# Reviewing a minibinder interface on ComEA

The binder covers two neighboring surfaces of competence protein ComEA. One is a long, largely hydrophobic helix at the N-terminus. The other combines a glycine-rich loop, a small nonpolar patch and several positively charged side chains. All structures and binding effects here are computed predictions, and experiments might show something different.

Target sequence: MQNLYLSSLIFAFLTSFSIATTAAPSIKPEPPTPISTQMTKTEQSSKVNLNAADAETLRRDLFGIGASKAKAIIAYRESNGPFTAVDELLEVKGIGKALLEKNRDRLVIN

Starting binder, with 77 residues and two main helices: SDHIRETLEEIIRILKASIERIEERIKDLEKWLEENKHLGPYNPDIIMTKRIIDILLIINGQNEDALAEAEKLLAAQ

Modelled complex:
Amino acid sequence: MQNLYLSSLIFAFLTSFSIATTAAPSIKPEPPTPISTQMTKTEQSSKVNLNAADAETLRRDLFGIGASKAKAIIAYRESNGPFTAVDELLEVKGIGKALLEKNRDRLVIN
Amino acid sequence: SDHIRETLEEIIRILKASIERIEERIKDLEKWLEENKHLGPYNPDIIMTKRIIDILLIINGQNEDALAEAEKLLAAQ
Repeated sequence: MQNLYLSSLIFAFLTSFSIATTAAPSIKPEPPTPISTQMTKTEQSSKVNLNAADAETLRRDLFGIGASKAKAIIAYRESNGPFTAVDELLEVKGIGKALLEKNRDRLVIN
Repeated sequence: SDHIRETLEEIIRILKASIERIEERIKDLEKWLEENKHLGPYNPDIIMTKRIIDILLIINGQNEDALAEAEKLLAAQ
């Protein structure tokens, strides 16, 4: 089984395309406005809340999850209600055992 | 619309096909792992197969991101 699929892997990699984005966001200095003082420490632990995270967070912080699978997770959650267990990810299209096991330690529910 | 739009549509078609092909390959490798789990977790073929699956998962995530960017650019045409 060694390397029989390597040529397909290289070919798929060569079809990957990185599109340069023009990064010129407006940077406006904001004067301090003390409406409320809030110190939040979230997502520093690399744990992702499966029931609260948006598609961008899922895509960015999970192993092997791209835009399509991230959207599929959100669609599942919106259609079927909150996840009750991490193992429920297997019900999402395109997510198999390998992907679940790679991400198990990165996920929390609530 | 011009040749840029046609090029983006072709790139999108290629990325979708690549994503599907890679997902099929992962399923084949997962089937092999299930059929050969009796070899144990330290068997070299088991270890190599798991590594190949990991590489394919990473590549496919990148392909999905590239697909999303191509679709965004096409919508702007």

Each variant makes one swap in the binder and is compared with the parent, meaning the best design up to that point.

## 1. L57->M

L57->M is predicted to improve binding. On the binder's second helix, leucine rests against the target's F63, A98 and L99. Methionine keeps these partners and also reaches the target's K102 as the pose shifts. Its longer, flexible chain may follow this mostly nonpolar surface more closely. The swap is carried forward.

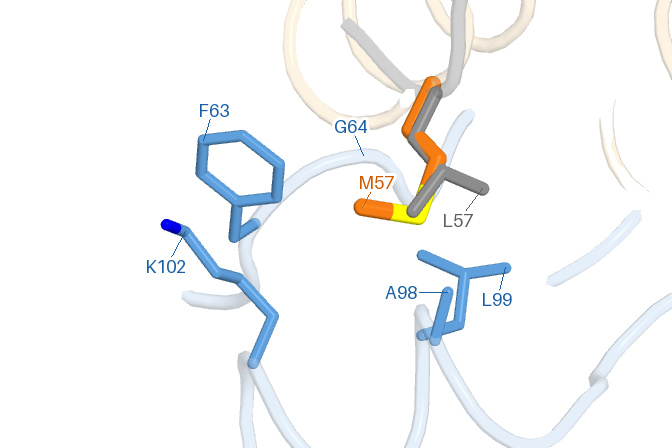
L57->M beside target F63, A98, L99 and K102, with the old side chain gray, the new one orange and target residues blue. In every panel, a dashed line is a polar contact in that particular model; some don't hold up in repeat predictions, and the text doesn't count them.

## 2. I52->T

Adding I52->T to the binder should make little difference to binding. This second-helix isoleucine only grazes the target's L9. With threonine the pose shifts, that contact becomes closer, and the binder's L56 meets the target's A12. The added contact brings no clear benefit, so the parent stays.

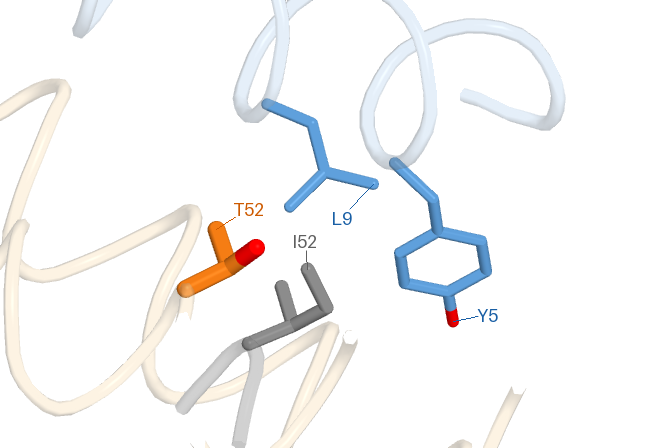
I52->T beside target Y5 and L9.

## 3. I58->F

I58->F is expected to leave the design a stronger binder. Both side chains lie against the target's F63 from the second helix. An aromatic ring can offer another ring a broad surface, but no new partner appears, and the contacts alone do not explain the gain. F58 joins M57 in the parent.

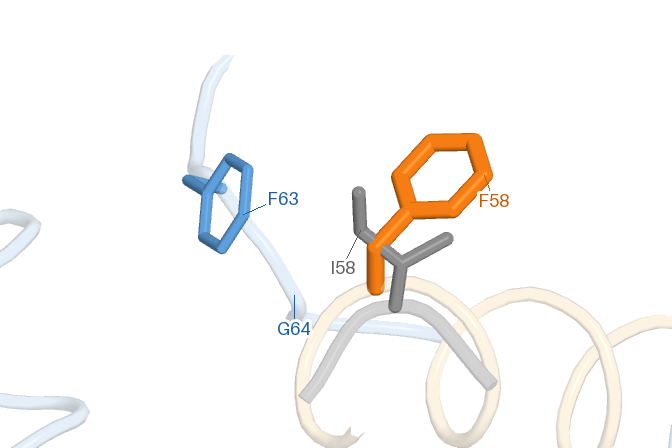
I58->F beside target F63 and G64.

## 4. E23->K

In this model, E23->K appears to leave the binder far worse at binding the target. The first-helix glutamate forms a salt bridge with the target's K69, whereas the lysine variant cannot be placed reliably on the target. Reversing the charge probably turns attraction into repulsion. The parent keeps E23.

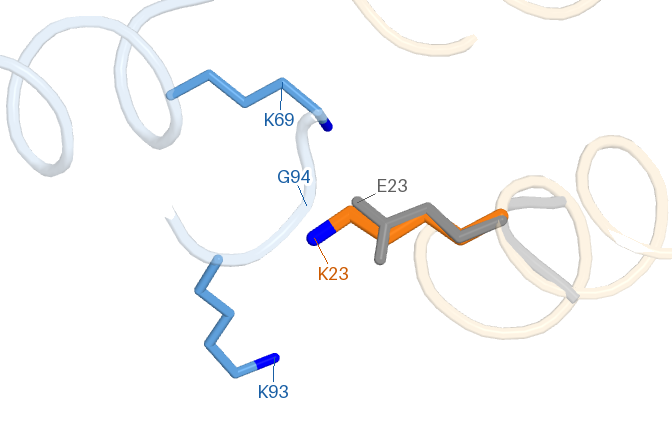
E23->K, laid onto the parent's pose, near target K69, K93 and G94.

## 5. D65->I

D65->I is likely a major setback. On the second helix, aspartate lies against the target's R59, forms a salt bridge with it and hydrogen-bonds to the backbone of the target's A67. An isoleucine side chain can make neither polar interaction, which may be why the variant has no dependable binding position. D65 stays.

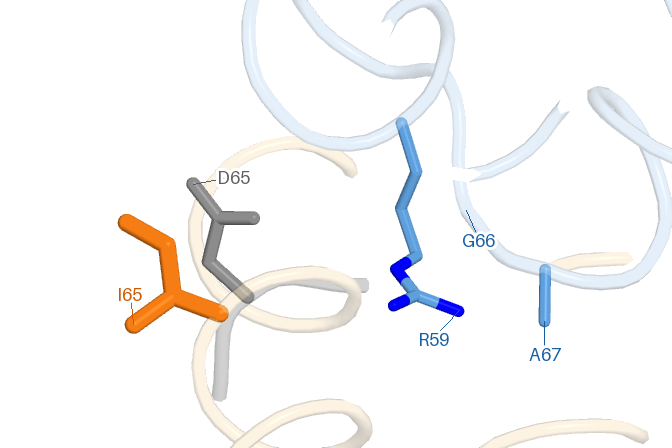
D65->I with target R59, G66 and A67.

## 6. M57->H

M57->H weakens predicted binding. Methionine spans the target's F63, A98, L99 and K102, but histidine retains only L99. The binder's E30 also loses its hold on the target's A98, including a backbone hydrogen bond, while the binder's D45 gains contact with the target's Y5. A rigid, polar ring seems poorly suited to this greasy patch, and M57 is retained.

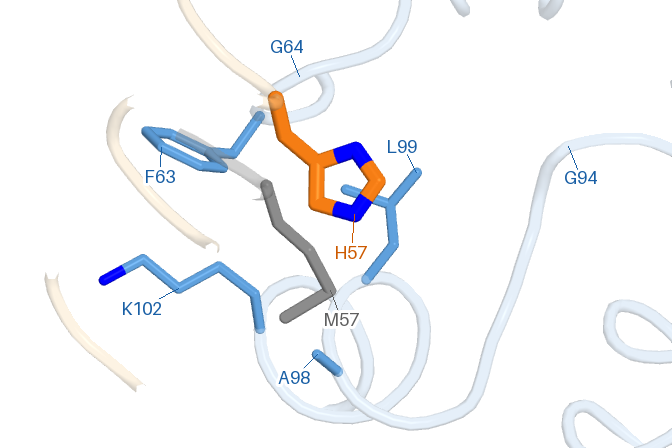
M57->H among target F63, A98, L99 and K102.

## 7. N60->D

Adding N60->D to the binder should make modelled binding tighter. The second-helix asparagine only brushes the target's K69. Aspartate, nearly the same shape but negatively charged, forms a salt bridge with it, and the pose shifts. The binder's E23 and E64 already pair with this lysine, so the site appears to welcome further negative charge. D60 enters the parent.

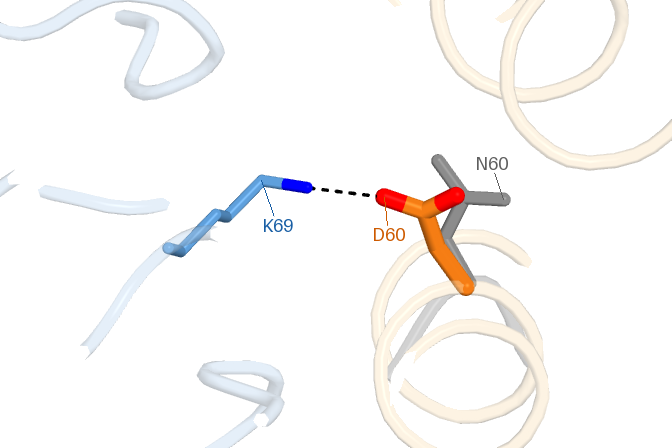
N60->D beside target K69.

## 8. D45->Y

D45->Y is predicted to leave the design an about equally good binder. Early in the second helix, D45 touches the target's Y5 and forms hydrogen bonds with it, including through backbone. With tyrosine the pose shifts and position 45 has no lasting target contact, suggesting that those interactions contribute little overall. The swap is not kept.

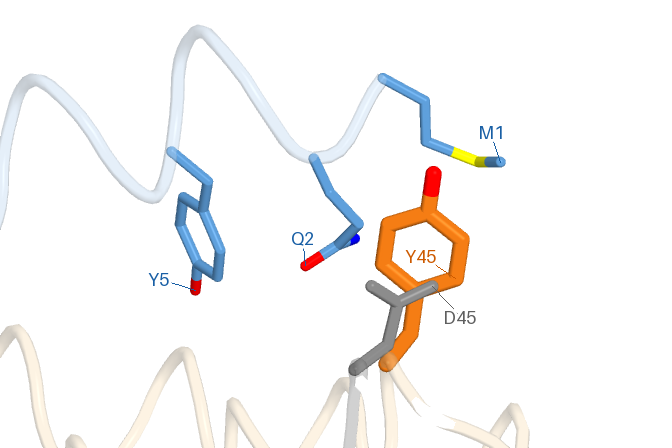
D45->Y near target M1, Q2 and Y5.

## 9. G61->A

In this model, G61->A appears to leave the binder better at binding the target. The second-helix glycine scarcely reaches the target's loop at G64 and G66. Alanine settles against target G64 and I65 in a shifted pose, though the binder's E64 loses some close contact with the target's K69. The added methyl group may fill a small gap, and alanine also generally steadies a helix. A61 is carried forward.

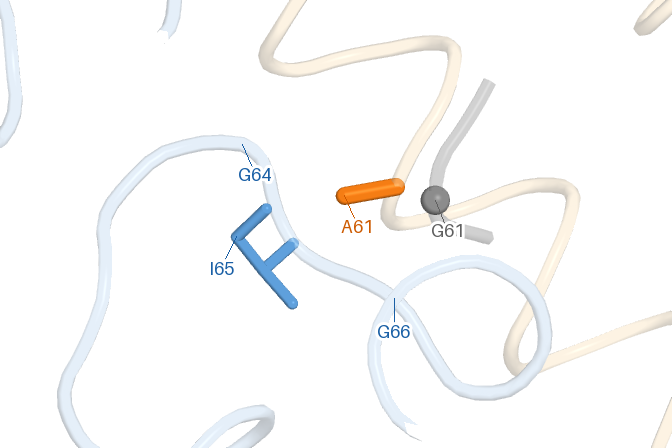
G61->A beside target G64, I65 and G66.

## 10. E64->Q

E64->Q is likely a severe setback. The second-helix glutamate hydrogen-bonds to the backbone of the target's G66, S68 and K69 and forms a salt bridge with that lysine. Glutamine keeps the hydrogen bonds and still fits against these residues, but loses the salt bridge. With shape so well preserved, the missing charge is the most plausible cause. E64 stays.

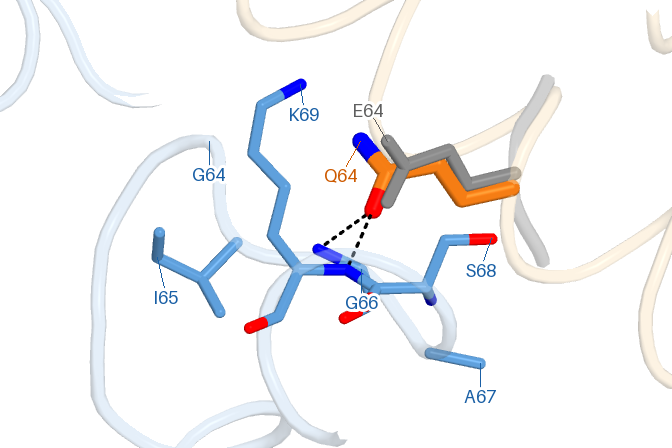
E64->Q beside the target segment from G64 to K69.

## 11. R25->I

R25->I has little effect on predicted binding. The first-helix arginine touches and hydrogen-bonds to the target's S8, while isoleucine only skims the target's L9. The binder's D65 also loses its close fit against the target's R59. Neither loss appears costly, and the parent is unchanged.

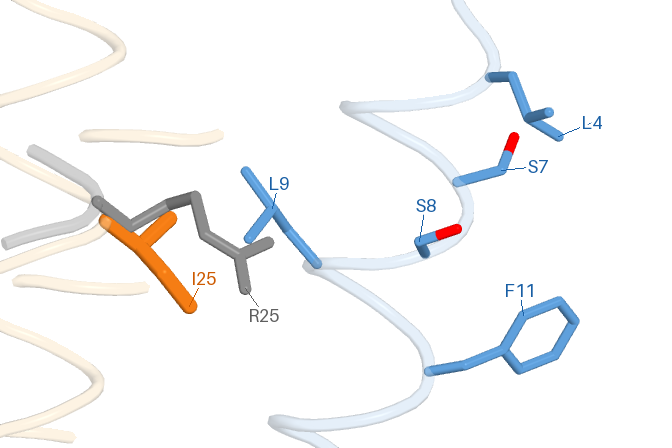
R25->I near target L4, S7, S8, L9 and F11.

## 12. E69->Y

Adding E69->Y to the binder should leave computed binding about the same. This position lies late in the second helix, where neither glutamate nor tyrosine makes sustained contact with the target. The change in size and charge probably matters little for lack of a partner. The parent keeps its E69.

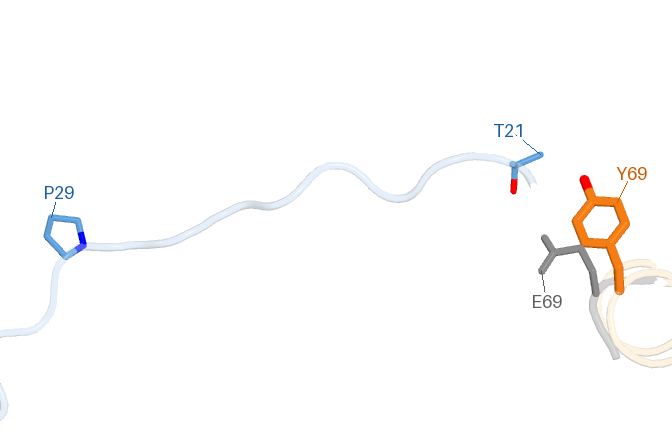
E69->Y with target T21 and P29.

## 13. F58->V

F58->V is expected to leave the design a similarly good binder. Valine still touches the target's F63, and the binder's D54 now reaches that ring too. The neighbor may make up for the smaller side chain, so an aromatic residue seems unnecessary in this parent. With no clear gain, F58 stays.

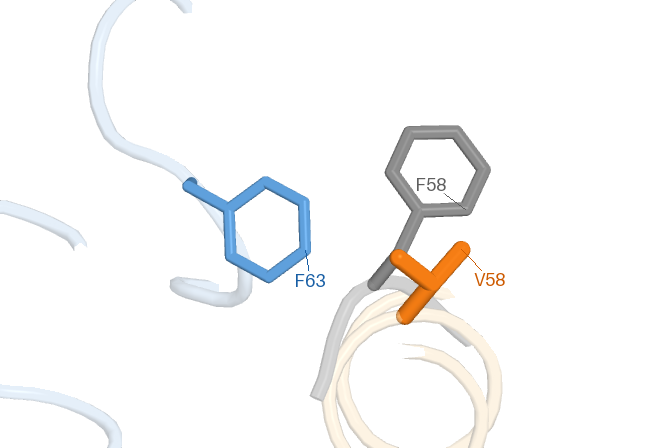
F58->V beside target F63.

## 14. M57->F

In this model, M57->F appears to leave the binder much worse at binding the target. Phenylalanine keeps the target's F63, A98 and L99 but misses K102. The pose shifts, and the binder's F58 loses the target's F63 while the binder's D54 gains it. Taken with the histidine result, this suggests that rigid rings fit here less well than a flexible chain. M57 stays.

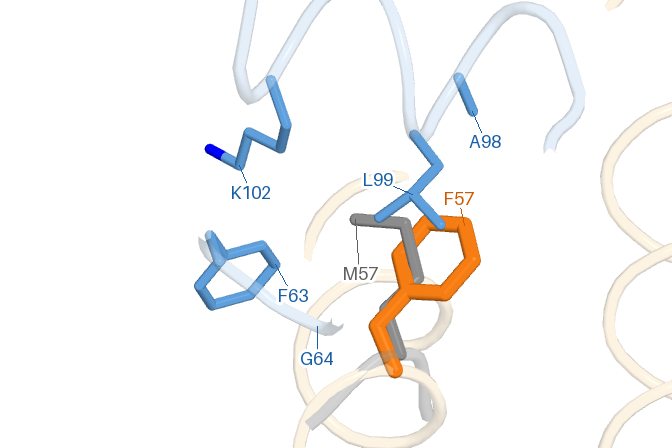
M57->F among target F63, A98, L99 and K102.

## 15. F58->I

F58->I has essentially no effect on predicted binding. Restoring the starting residue preserves contact with the target's F63, which the binder's D54 also picks up. Phenylalanine outperforms isoleucine in variant 3, but the parent now carries D60 and A61, so its advantage may depend on the surrounding residues and pose. The parent retains F58.

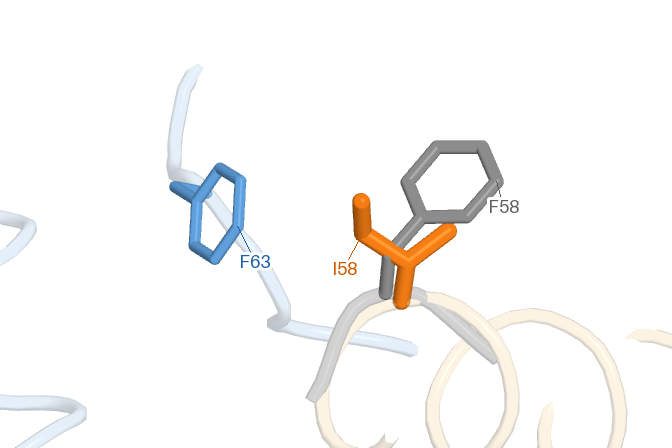
F58->I beside target F63.

## 16. I55->Y

Adding I55->Y to the binder should make modelled binding little different. From the second helix, isoleucine leans on the target's L9, whereas tyrosine meets the target's L14 in a shifted pose. Trading one leucine contact for another appears to be an even exchange, and the swap is not kept.

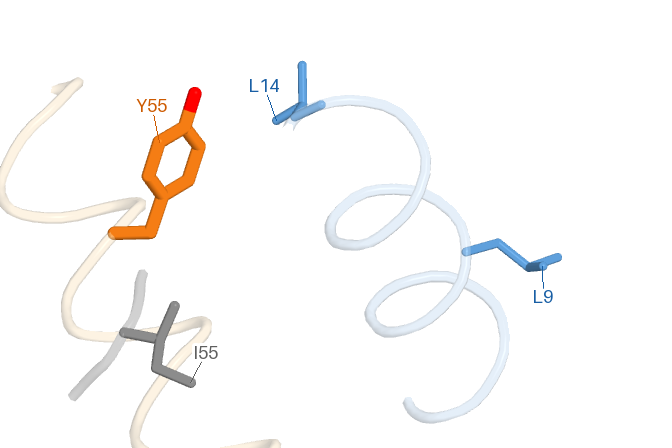
I55->Y with target L9 and L14.

## 17. R25->E

R25->E is predicted to leave the design about as good a binder as before. Glutamate, like arginine, touches the target's S8 and hydrogen-bonds to it. A serine hydroxyl can both donate and accept, which may explain why either charge serves, although the isoleucine result suggests the bond is dispensable anyway. R25 stays.

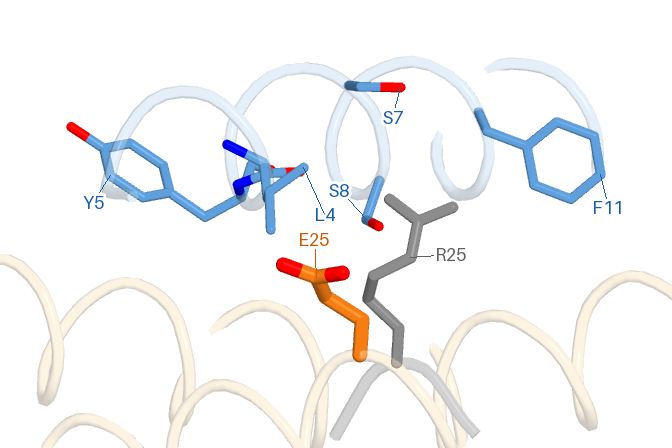
R25->E near target L4, Y5, S7, S8 and F11.

## 18. I53->V

In this model, I53->V appears to leave the binder no better or worse at binding the target. Both residues make only glancing contact with the target's A98 from the second helix, so trimming a carbon probably removes little useful surface. The parent is unchanged.

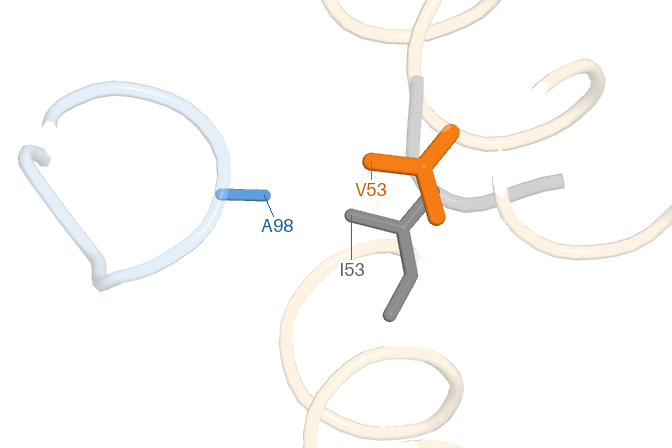
I53->V near target A98.

## 19. I59->G

I59->G is likely a wash. The second-helix isoleucine sits against the target's A12, while glycine gives up that contact and just grazes the target's S16 as the pose shifts. Losing a whole side chain at no clear cost suggests that this contact carries little weight. The swap is not kept.

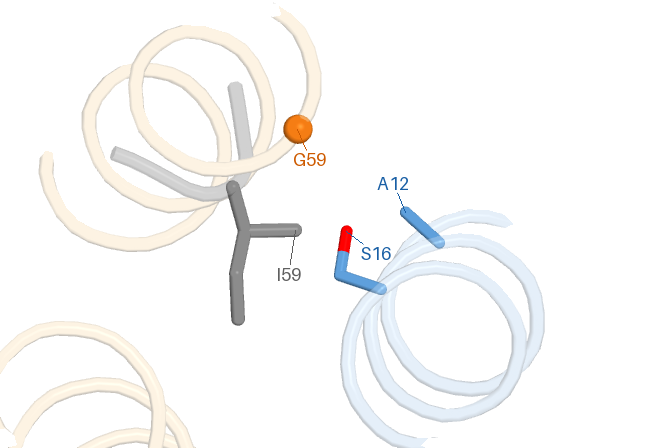
I59->G near target A12 and S16.

## The resulting design

The best design is variant 9, which carries L57->M/I58->F/N60->D/G61->A. It is predicted to bind far better than the starting design, and its interface is modelled with confidence.

Final sequence: SDHIRETLEEIIRILKASIERIEERIKDLEKWLEENKHLGPYNPDIIMTKRIIDILMFIDAQNEDALAEAEKLLAAQ

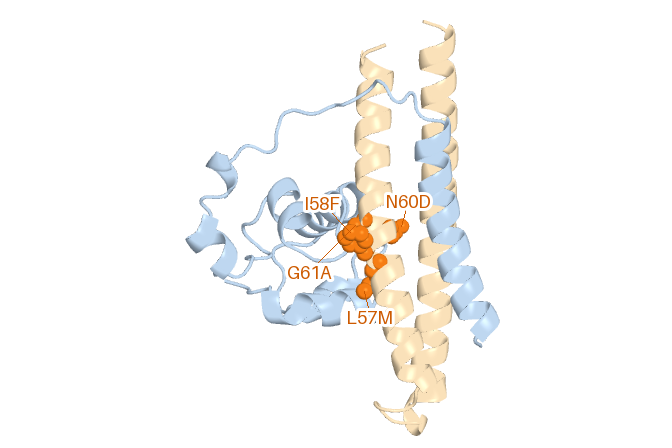
The whole final complex, with the target pale blue, the binder pale orange and the side chains that differ from the start as orange spheres.

## What ComEA wants from a binder

The predictions favor acidic side chains facing the target's K69 and R59. The binder's E23, D60 and E64 pair with the lysine and its D65 with the arginine, while E64 and D65 also hydrogen-bond to the target backbone from G66 to K69.

Beside these charges, the favored nonpolar residues depend on fit. Methionine is the best of those tried at binder position 57, spanning the target's F63, A98, L99 and K102, and alanine beats glycine at 61 against the target's loop. Binder position 58 is more forgiving, with phenylalanine, isoleucine and valine about equal once D60 and A61 are present. The binder's E30 and D54 make polar contacts with the target's A98 and K102, respectively, but their importance is untested.

Binder positions 25, 45, 52, 55 and 59, along the target's N-terminal helix, tolerate the single swaps tried without benefiting from them. The predictions chiefly favor keeping the acidic cluster and its nonpolar neighbors intact, which means avoiding a positive charge at binder position 23, a neutral replacement at 64 or 65, and a rigid ring at 57.